Greasy Patches, Acids and Open Backbone: A Helical Binder on a Purine Nucleoside Phosphorylase

The target is a purine nucleoside phosphorylase from Alteromonadaceae, an enzyme family that splits nucleosides into a base and a sugar phosphate. The site poses a mixed chemical problem. Small or greasy residues such as A156, P172, I176, L185, M190, P206, A208 and L209 offer nonpolar surface, but no deep greasy side chain dominates. Among them sit the acids E159, D179, D187, D214 and E215, along with stretches of backbone that can hydrogen-bond. A binder has to cover the first group without mishandling the others.

Target sequence: MSSDIPLILPTWQAPANVVAYTTTRHGGCSDGNYASLNVGNHVGDCTEQVCRNRSLLPHHEKLHWLNQVHGHRVVQLPTTQTEADAAVSRSAGHFCAVMTADCVPVLLCNQDGSEVAAIHAGWKGLHLKVIEHTIAAMQSPANTLLAWIGPAISQACYEVSEQVARHFSQYPGAVIRSDNADKYLLDLPMVAHSQLASLGLQHITPSALCTYADERFFSHRQATHQQQQQTGRMVSVIGLRGV

The binder was a 74-residue helical miniprotein, and its second and third helices faced the site. Binder residues mentioned here are numbered below 75, target residues above 150. Every pose was computed, and every effect on binding came from a structure prediction model's scoring of the interface; nothing was measured.

Starting binder: SSDAEIRREIERLVEKARRLIRRLRRRDPHLARRFARILRYFERQAGSDPRIVLELAEFLLQTLRPVVKFVFGR

Structure prediction before any mutation:
Amino acid sequence: MSSDIPLILPTWQAPANVVAYTTTRHGGCSDGNYASLNVGNHVGDCTEQVCRNRSLLPHHEKLHWLNQVHGHRVVQLPTTQTEADAAVSRSAGHFCAVMTADCVPVLLCNQDGSEVAAIHAGWKGLHLKVIEHTIAAMQSPANTLLAWIGPAISQACYEVSEQVARHFSQYPGAVIRSDNADKYLLDLPMVAHSQLASLGLQHITPSALCTYADERFFSHRQATHQQQQQTGRMVSVIGLRGV
Amino acid sequence: SSDAEIRREIERLVEKARRLIRRLRRRDPHLARRFARILRYFERQAGSDPRIVLELAEFLLQTLRPVVKFVFGR
Repeated sequence: MSSDIPLILPTWQAPANVVAYTTTRHGGCSDGNYASLNVGNHVGDCTEQVCRNRSLLPHHEKLHWLNQVHGHRVVQLPTTQTEADAAVSRSAGHFCAVMTADCVPVLLCNQDGSEVAAIHAGWKGLHLKVIEHTIAAMQSPANTLLAWIGPAISQACYEVSEQVARHFSQYPGAVIRSDNADKYLLDLPMVAHSQLASLGLQHITPSALCTYADERFFSHRQATHQQQQQTGRMVSVIGLRGV
Repeated sequence: SSDAEIRREIERLVEKARRLIRRLRRRDPHLARRFARILRYFERQAGSDPRIVLELAEFLLQTLRPVVKFVFGR
């Protein structure tokens, strides 16, 4: 892998032909709230700057960009369908990509390097079992998969209403009462980890990086707290190298 | 049983987390209070399997270390 932009690389024991990374906010050409490596073209940034930023990504010509709707739909690549929150690929010509700014990106590969997936998991997607739907769409048995949980908002930074939190009370430690009345601290990475483990995955590697607290990342919650109307998006990518 | 060993490891991780939270408090007292609240919740899981509490403490510490590092600018 060669890159002129800063990347977060999974520290997992994936096959050598698996390409996987998450971008940071640095190394692009966007300005203002989108400075500098925004790859989202639904957030109000200049289309030309997003296009240039996307062209900087390793293997950019192979990425299948999704129109993510916080649902549970999974697409099999190659496809012309874009409305989904997860993708599966068994082809070296088609890489999975998911965009985030606090939601949980999950990257999956099998042990022989023949199948990969990427999942966009916010609280709605986790509640709708997008992870389970993705595993069900893969041909690899769950106990042969490796998972990497990329940078996401941490529990300490993710205060939610009771209505949101009540969906996750079954996950030990994932919902804790906040210091603000009737609010809760929700651990999205922990919920994702728990769902992966319950599905039979034995090798789950968290990045443990907090998009809110770590200035290298775009954070929608941080932007809201700073009274910004919009912010940029990172992308998490996984694909198979060609011979 | 290995429960005693696990509980000693929980205590070790909790003490590490307390030290990091104290450092964090100097730069971001609000975030430090949130981590402290989470830590206290894990300590009070008396009815939980100690292996579950150990996993929660390890996860908390894994998150807390890079948060402190980046809040202080490396």

The first step carried two mutations on helix 2, R34Y and Y41F. R34 hydrogen-bonded through its side chain to the backbone of A156, lay against A156 and L185, and formed salt bridges with E159 and D179. Y41 rested on I176. The double mutant was far less likely to bind, by the model, and the starting design remained the incumbent. No reliable pose came back, so there were no new contacts to read. Tyrosine cannot replace arginine's positive charge beside two acids, which probably hurt, but the pair leaves Y41F's share unknown.

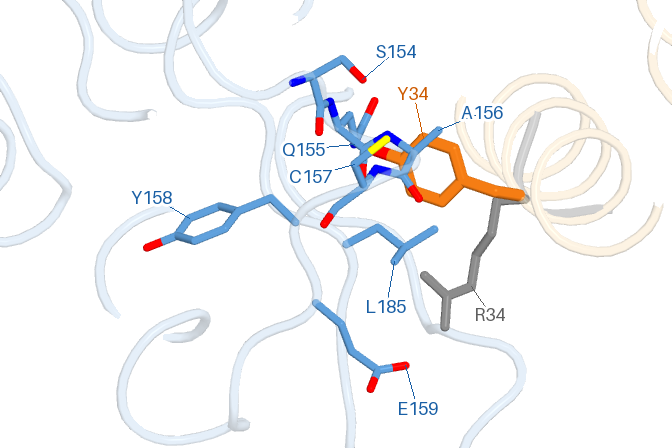
R34Y modelled on the earlier design's pose, with the old side chain in gray, the new one in orange and target residues including A156, E159 and L185 in blue. Here and below, any dashes link polar atoms that lie close in one sampled model; the discussion ignores those that don't recur across predictions.

Next came Y41W alone, swapping one aromatic for a larger one over I176. It came out behind in the prediction, and the incumbent stayed. W41 still touched I176 and reached G173 as well, while R37 gained a side-chain hydrogen bond to the backbone of R177. In exchange, R34 lost its hydrogen bond to the backbone of A156, and L56 lost G173. The likely reading is that the bulkier ring disturbed its neighbours more than its own extra contact repaid.

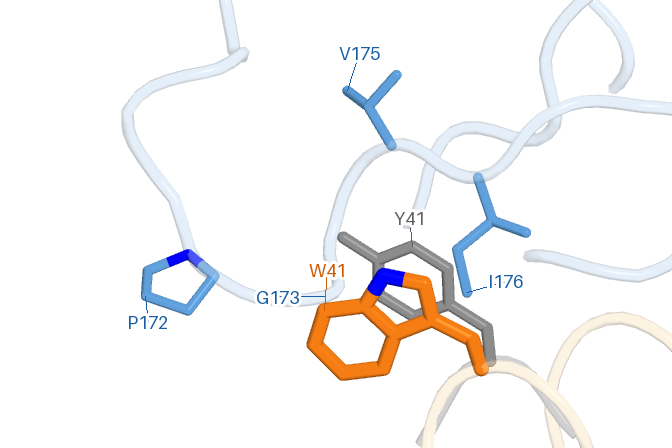
Y41W beside the target's P172, G173, V175 and I176.

The third step paired R34Y with L56M. R34 had the contacts already described; L56, on helix 3, sat against P172, G173 and M190. The model rated this pair far less likely to bind, and the incumbent held. Again there was no trustworthy pose. Methionine is still nonpolar, so the lost charge at 34 is the more obvious suspect, though neither mutation was tested by itself.

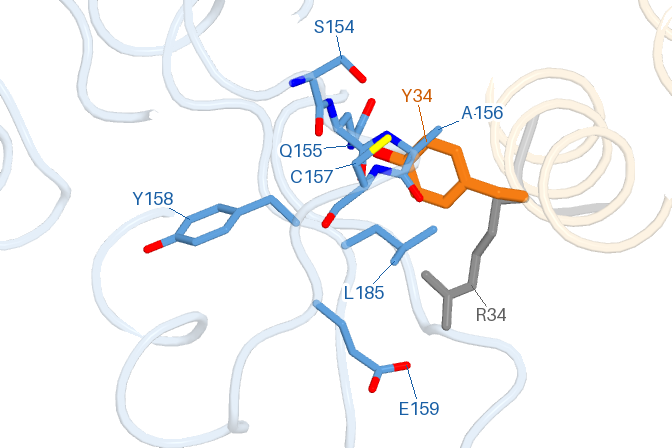
R34Y, as combined with L56M, modelled on the earlier design's pose near the target's A156, E159 and L185.

Then position 56 was changed alone, with L56I. Leucine and isoleucine contain the same atoms, so this was a test of shape rather than greasiness. By the model, the variant was less likely to bind, and the incumbent was kept. I56 held on to M190 but no longer touched P172 or G173. Y41 picked up G173, and R37 gained a side-chain hydrogen bond to the backbone of R177, yet these did not make up the difference. Isoleucine's branch, closer to the backbone, probably suited this surface less well.

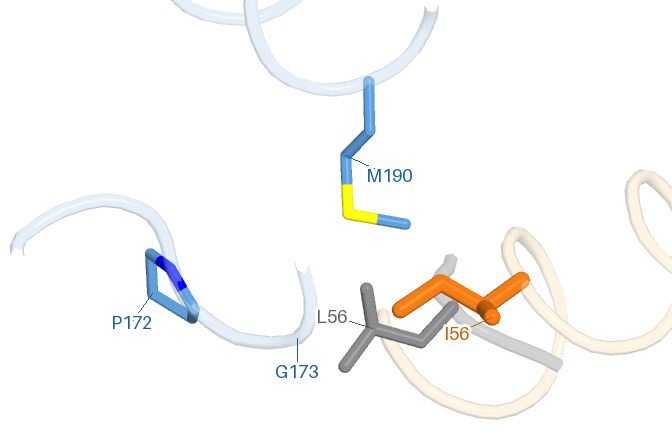
L56I against the target's P172, G173 and M190.

I52V followed, also on helix 3. I52 made only a glancing contact with P172, and the mutation trimmed a little greasy bulk. The prediction hardly moved, so the incumbent stayed. V52 grazed P172 just as before; where so little was touching, a slightly smaller side chain had little to lose.

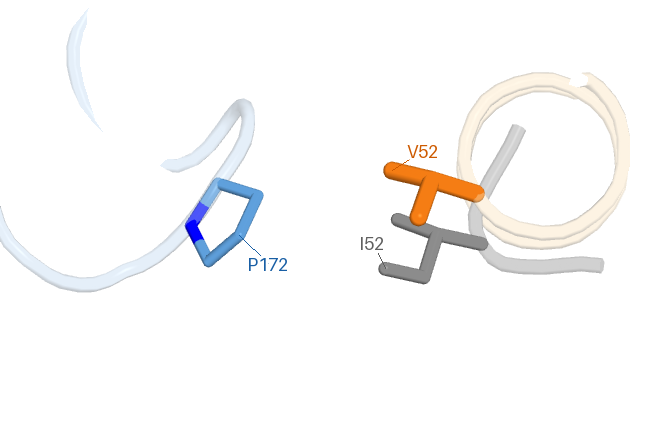
I52V near the target's P172.

The sixth step changed two neighbours on helix 3, Q62A and T63V. Q62 lay loosely near P206 and A208, and T63 loosely near S154 and A208. Together they made the design more likely to bind, by the model, and the double mutant became the incumbent. V63 now sat firmly against A208, while A62 stayed only lightly in touch with it; L56 lost P172. Replacing polar side chains with nonpolar ones probably suited this alanine surface, but the step doesn't show how the gain divides between the two.

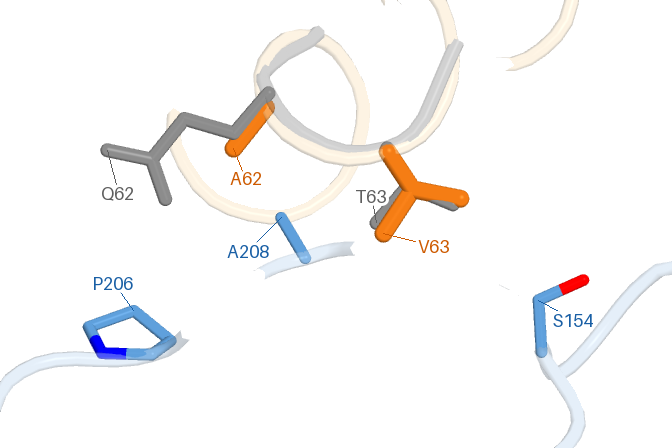
Q62A and T63V near the target's S154, P206 and A208.

From that incumbent, L31A and A62E were tried together. L31, on helix 2, rested on A156, and A62 only skimmed A208. This variant fell far behind in the prediction, and the incumbent survived. With no dependable pose, the contacts cannot explain why. Alanine removes most of leucine's greasy surface, and glutamate puts a charge beside a nonpolar residue; either could have contributed.

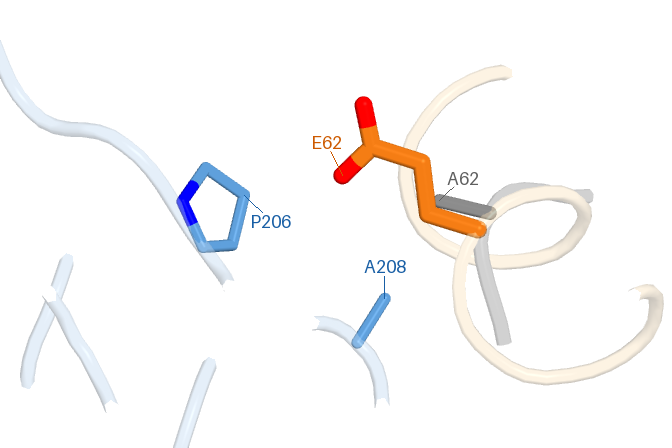
A62E modelled on the earlier design's pose, with the target's P206 and A208.

P66N came next, on helix 3, where P66 lay against L209. Asparagine is polar and can hydrogen-bond through its side chain, which proline cannot. The mutation came out ahead in the prediction and was carried forward as the new incumbent. N66 kept the contact with L209 and added a side-chain hydrogen bond to the backbone of A208. I52 and L56 both now rested on P172. The new hydrogen bond is the likeliest source of the gain, perhaps helped by those neighbouring contacts.

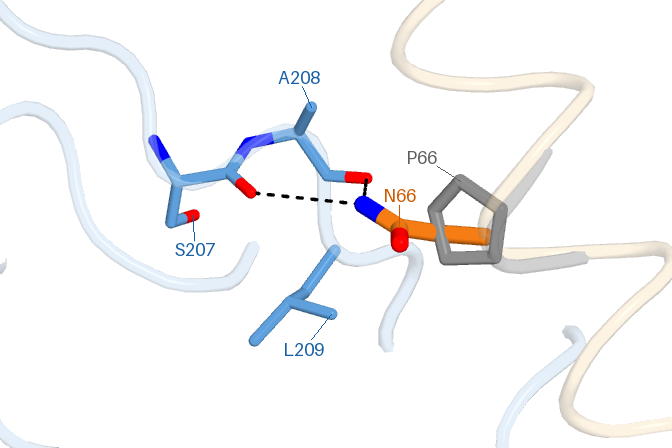
P66N with the target's S207, A208 and L209.

F42Y then added a hydroxyl on helix 2, where F42 lightly touched G173 and I176. The model saw essentially no difference, and the incumbent was unchanged. Y42 came near Q155 too, but only loosely, and made no hydrogen bond. A hydroxyl with no partner probably had little to offer.

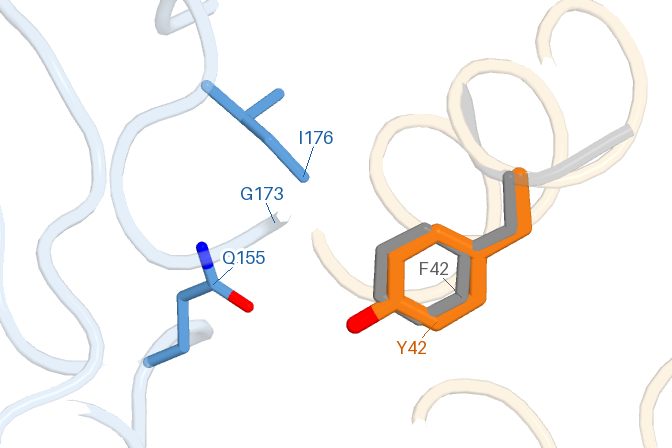
F42Y near the target's Q155, G173 and I176.

The following step joined R34I on helix 2 to L56F on helix 3. R34 still held its hydrogen bond to the A156 backbone and its salt bridges with E159 and D179; L56 covered P172, G173 and M190. The pair was less likely to bind, by the model, so the incumbent stood. I34 kept only A156. F56 covered everything L56 had and added A174, R37 formed a salt bridge with D179, Y41 gained G173, and F59 gained A208, while L31 lost A156 and V67 lost A213. Despite so many new contacts the design slipped, plausibly because isoleucine gave up the charge at 34.

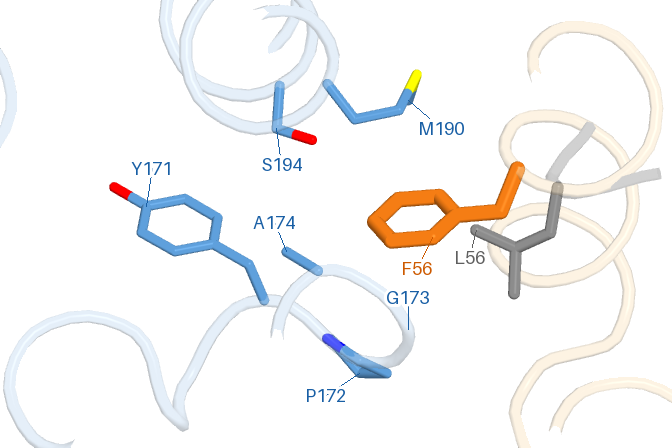
L56F, as combined with R34I, near target residues including P172, G173, A174 and M190.

Attention moved to the end of the binder with F70Y and R74Q. F70, on helix 3, touched D214 and R216, and R74, in the closing loop, formed a salt bridge with E215. The prediction came out level, and the incumbent remained. Y70 touched E215 as well as D214 and R216, while Q74 had no steady partner. Tyrosine's wider contact may have offset the lost charge pair, or neither may matter much.

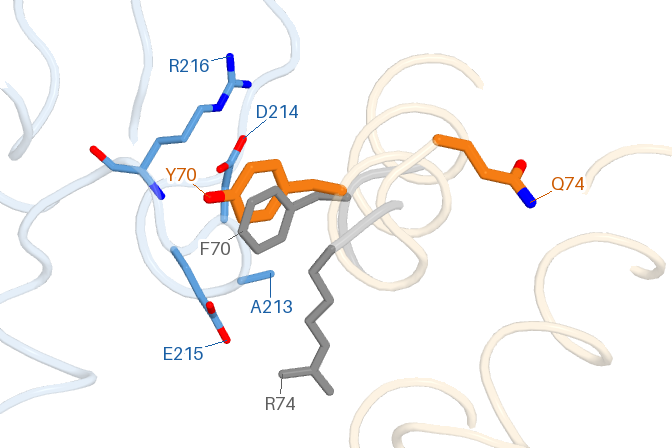
F70Y and R74Q near the target's A213, D214, E215 and R216.

L56F returned, this time with F70A and with R34 intact. L56 still covered P172, G173 and M190, and F70 touched D214 and R216. The model could barely separate this variant from the incumbent, which stayed. F56 touched only M190, and A70 only D214; I52 lost P172, while Y41 and F42 both gained G173. Phenylalanine at 56 was thus tolerated here, which makes the loss of R34 a likelier cause of the earlier setback, though the partners differed.

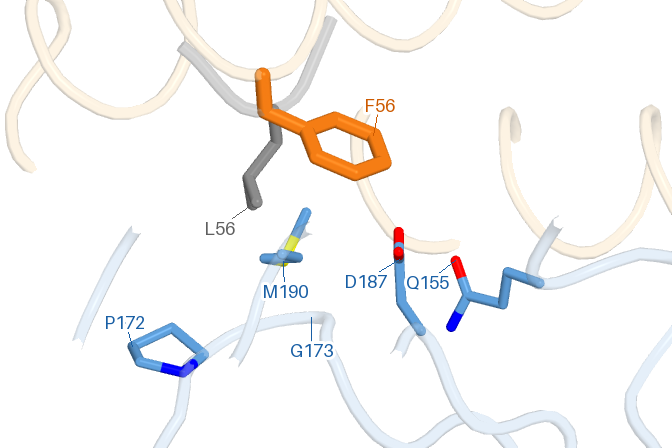
L56F, as combined with F70A, near target residues including P172, G173 and M190.

F59Y and F70I formed the next pair on helix 3. F59 rested on M190, H193 and P206, and F70 on D214 and R216. Again the score stayed about where it was, and so did the incumbent. Y59 exchanged H193 for A208, and I70 kept only D214. Side-chain hydrogen bonds appeared from R37 to the backbones of R177 and S178, and from Y41 to that of G173, but I38 lost I176, I52 lost P172 and L56 lost G173. Gains and losses seem to have cancelled.

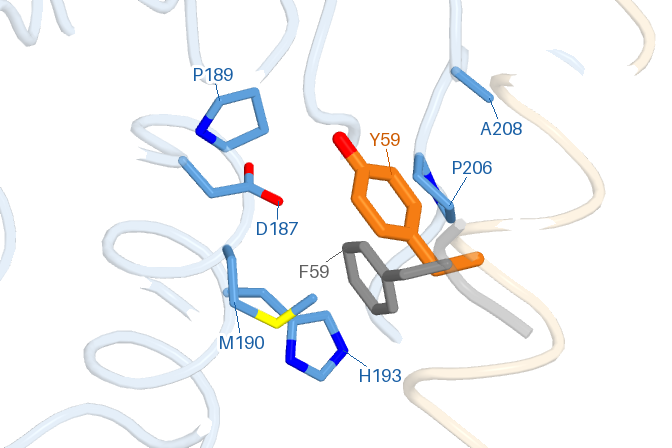
F59Y, as combined with F70I, near target residues including M190, H193, P206 and A208.

R37Q tested a charge on helix 2. R37 touched S178 and D179 but formed no salt bridge in the incumbent. Binding was predicted to be about as likely as before, and the incumbent was retained. Q37 kept D179 and let go of S178. With no charge pair to break, losing the positive charge probably cost little.

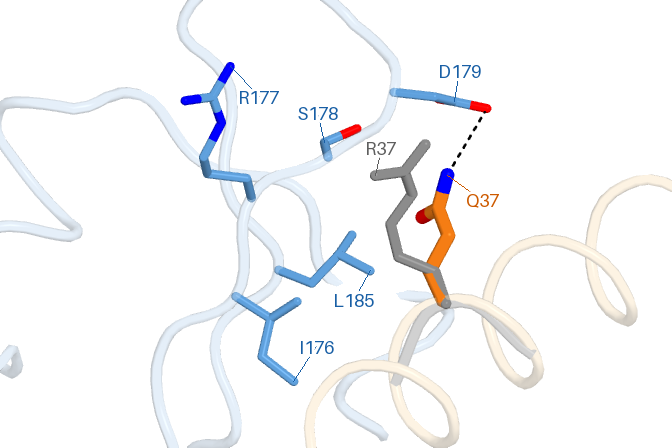
R37Q near target residues including R177, S178 and D179.

The last step combined F35W on helix 2 with V63E on helix 3. F35 lay against A156 and V63 against A208. It came out behind in the prediction, and the incumbent stayed. W35 still touched A156 and E63 still touched A208, but E63 now sat close to D187, another negative charge. Y41 gained G173, while L31 lost A156, I38 lost L185 and L56 lost P172. Repulsion from D187 is a plausible cause, though F35W came along with it.

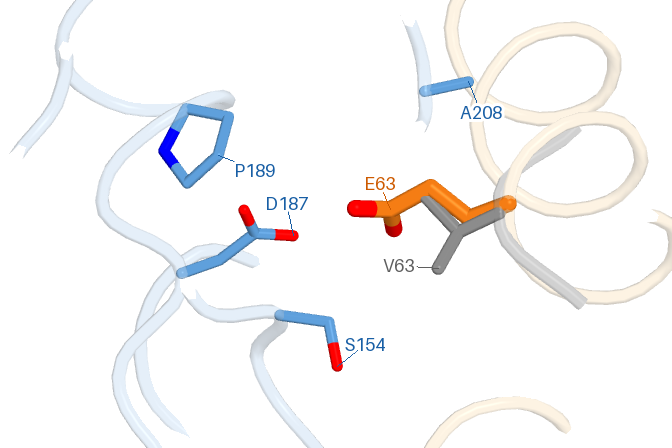
V63E, as combined with F35W, near the target's S154, D187, P189 and A208.

The overall best was therefore the starting design plus Q62A, T63V and P66N, and the model rated it far more likely to bind than the start.

Final binder: SSDAEIRREIERLVEKARRLIRRLRRRDPHLARRFARILRYFERQAGSDPRIVLELAEFLLAVLRNVVKFVFGR

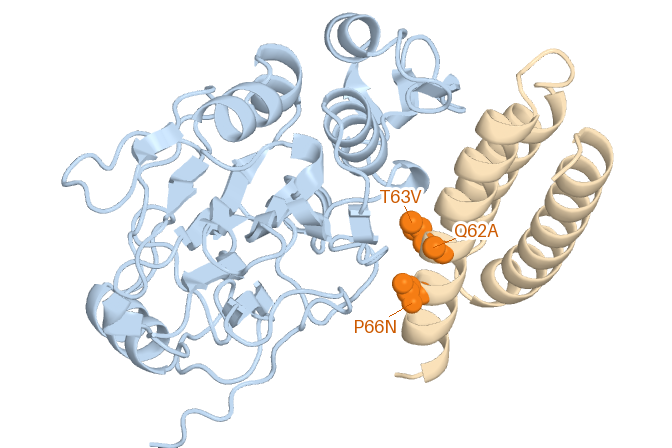
The whole final complex, with the target in pale blue, the binder in pale orange and the side chains that differ from the start as orange spheres.

What, then, do the predictions favor? At 34, keep arginine: it serves E159, D179 and the A156 backbone, and all three variants without it fell behind, though each carried a second mutation. At 56, leucine is the safest choice; isoleucine alone did worse, while phenylalanine held level in one pair. At 41, keep tyrosine rather than tryptophan. Over A156, greasy side chains at 31 and 35 look sensible, but their replacements were tested only in pairs. Near A208, a small nonpolar pair at 62 and 63 is favored, with asparagine at 66 to reach the backbone. Avoid acids at 62 and 63, with the caution that both came with other changes, and note that D187 lies close to 63. Positions 37, 42 and 52 each tolerated the one mild change tried, and 59, 70 and 74 tolerated theirs in pairs, so those are places where a designer may have some freedom.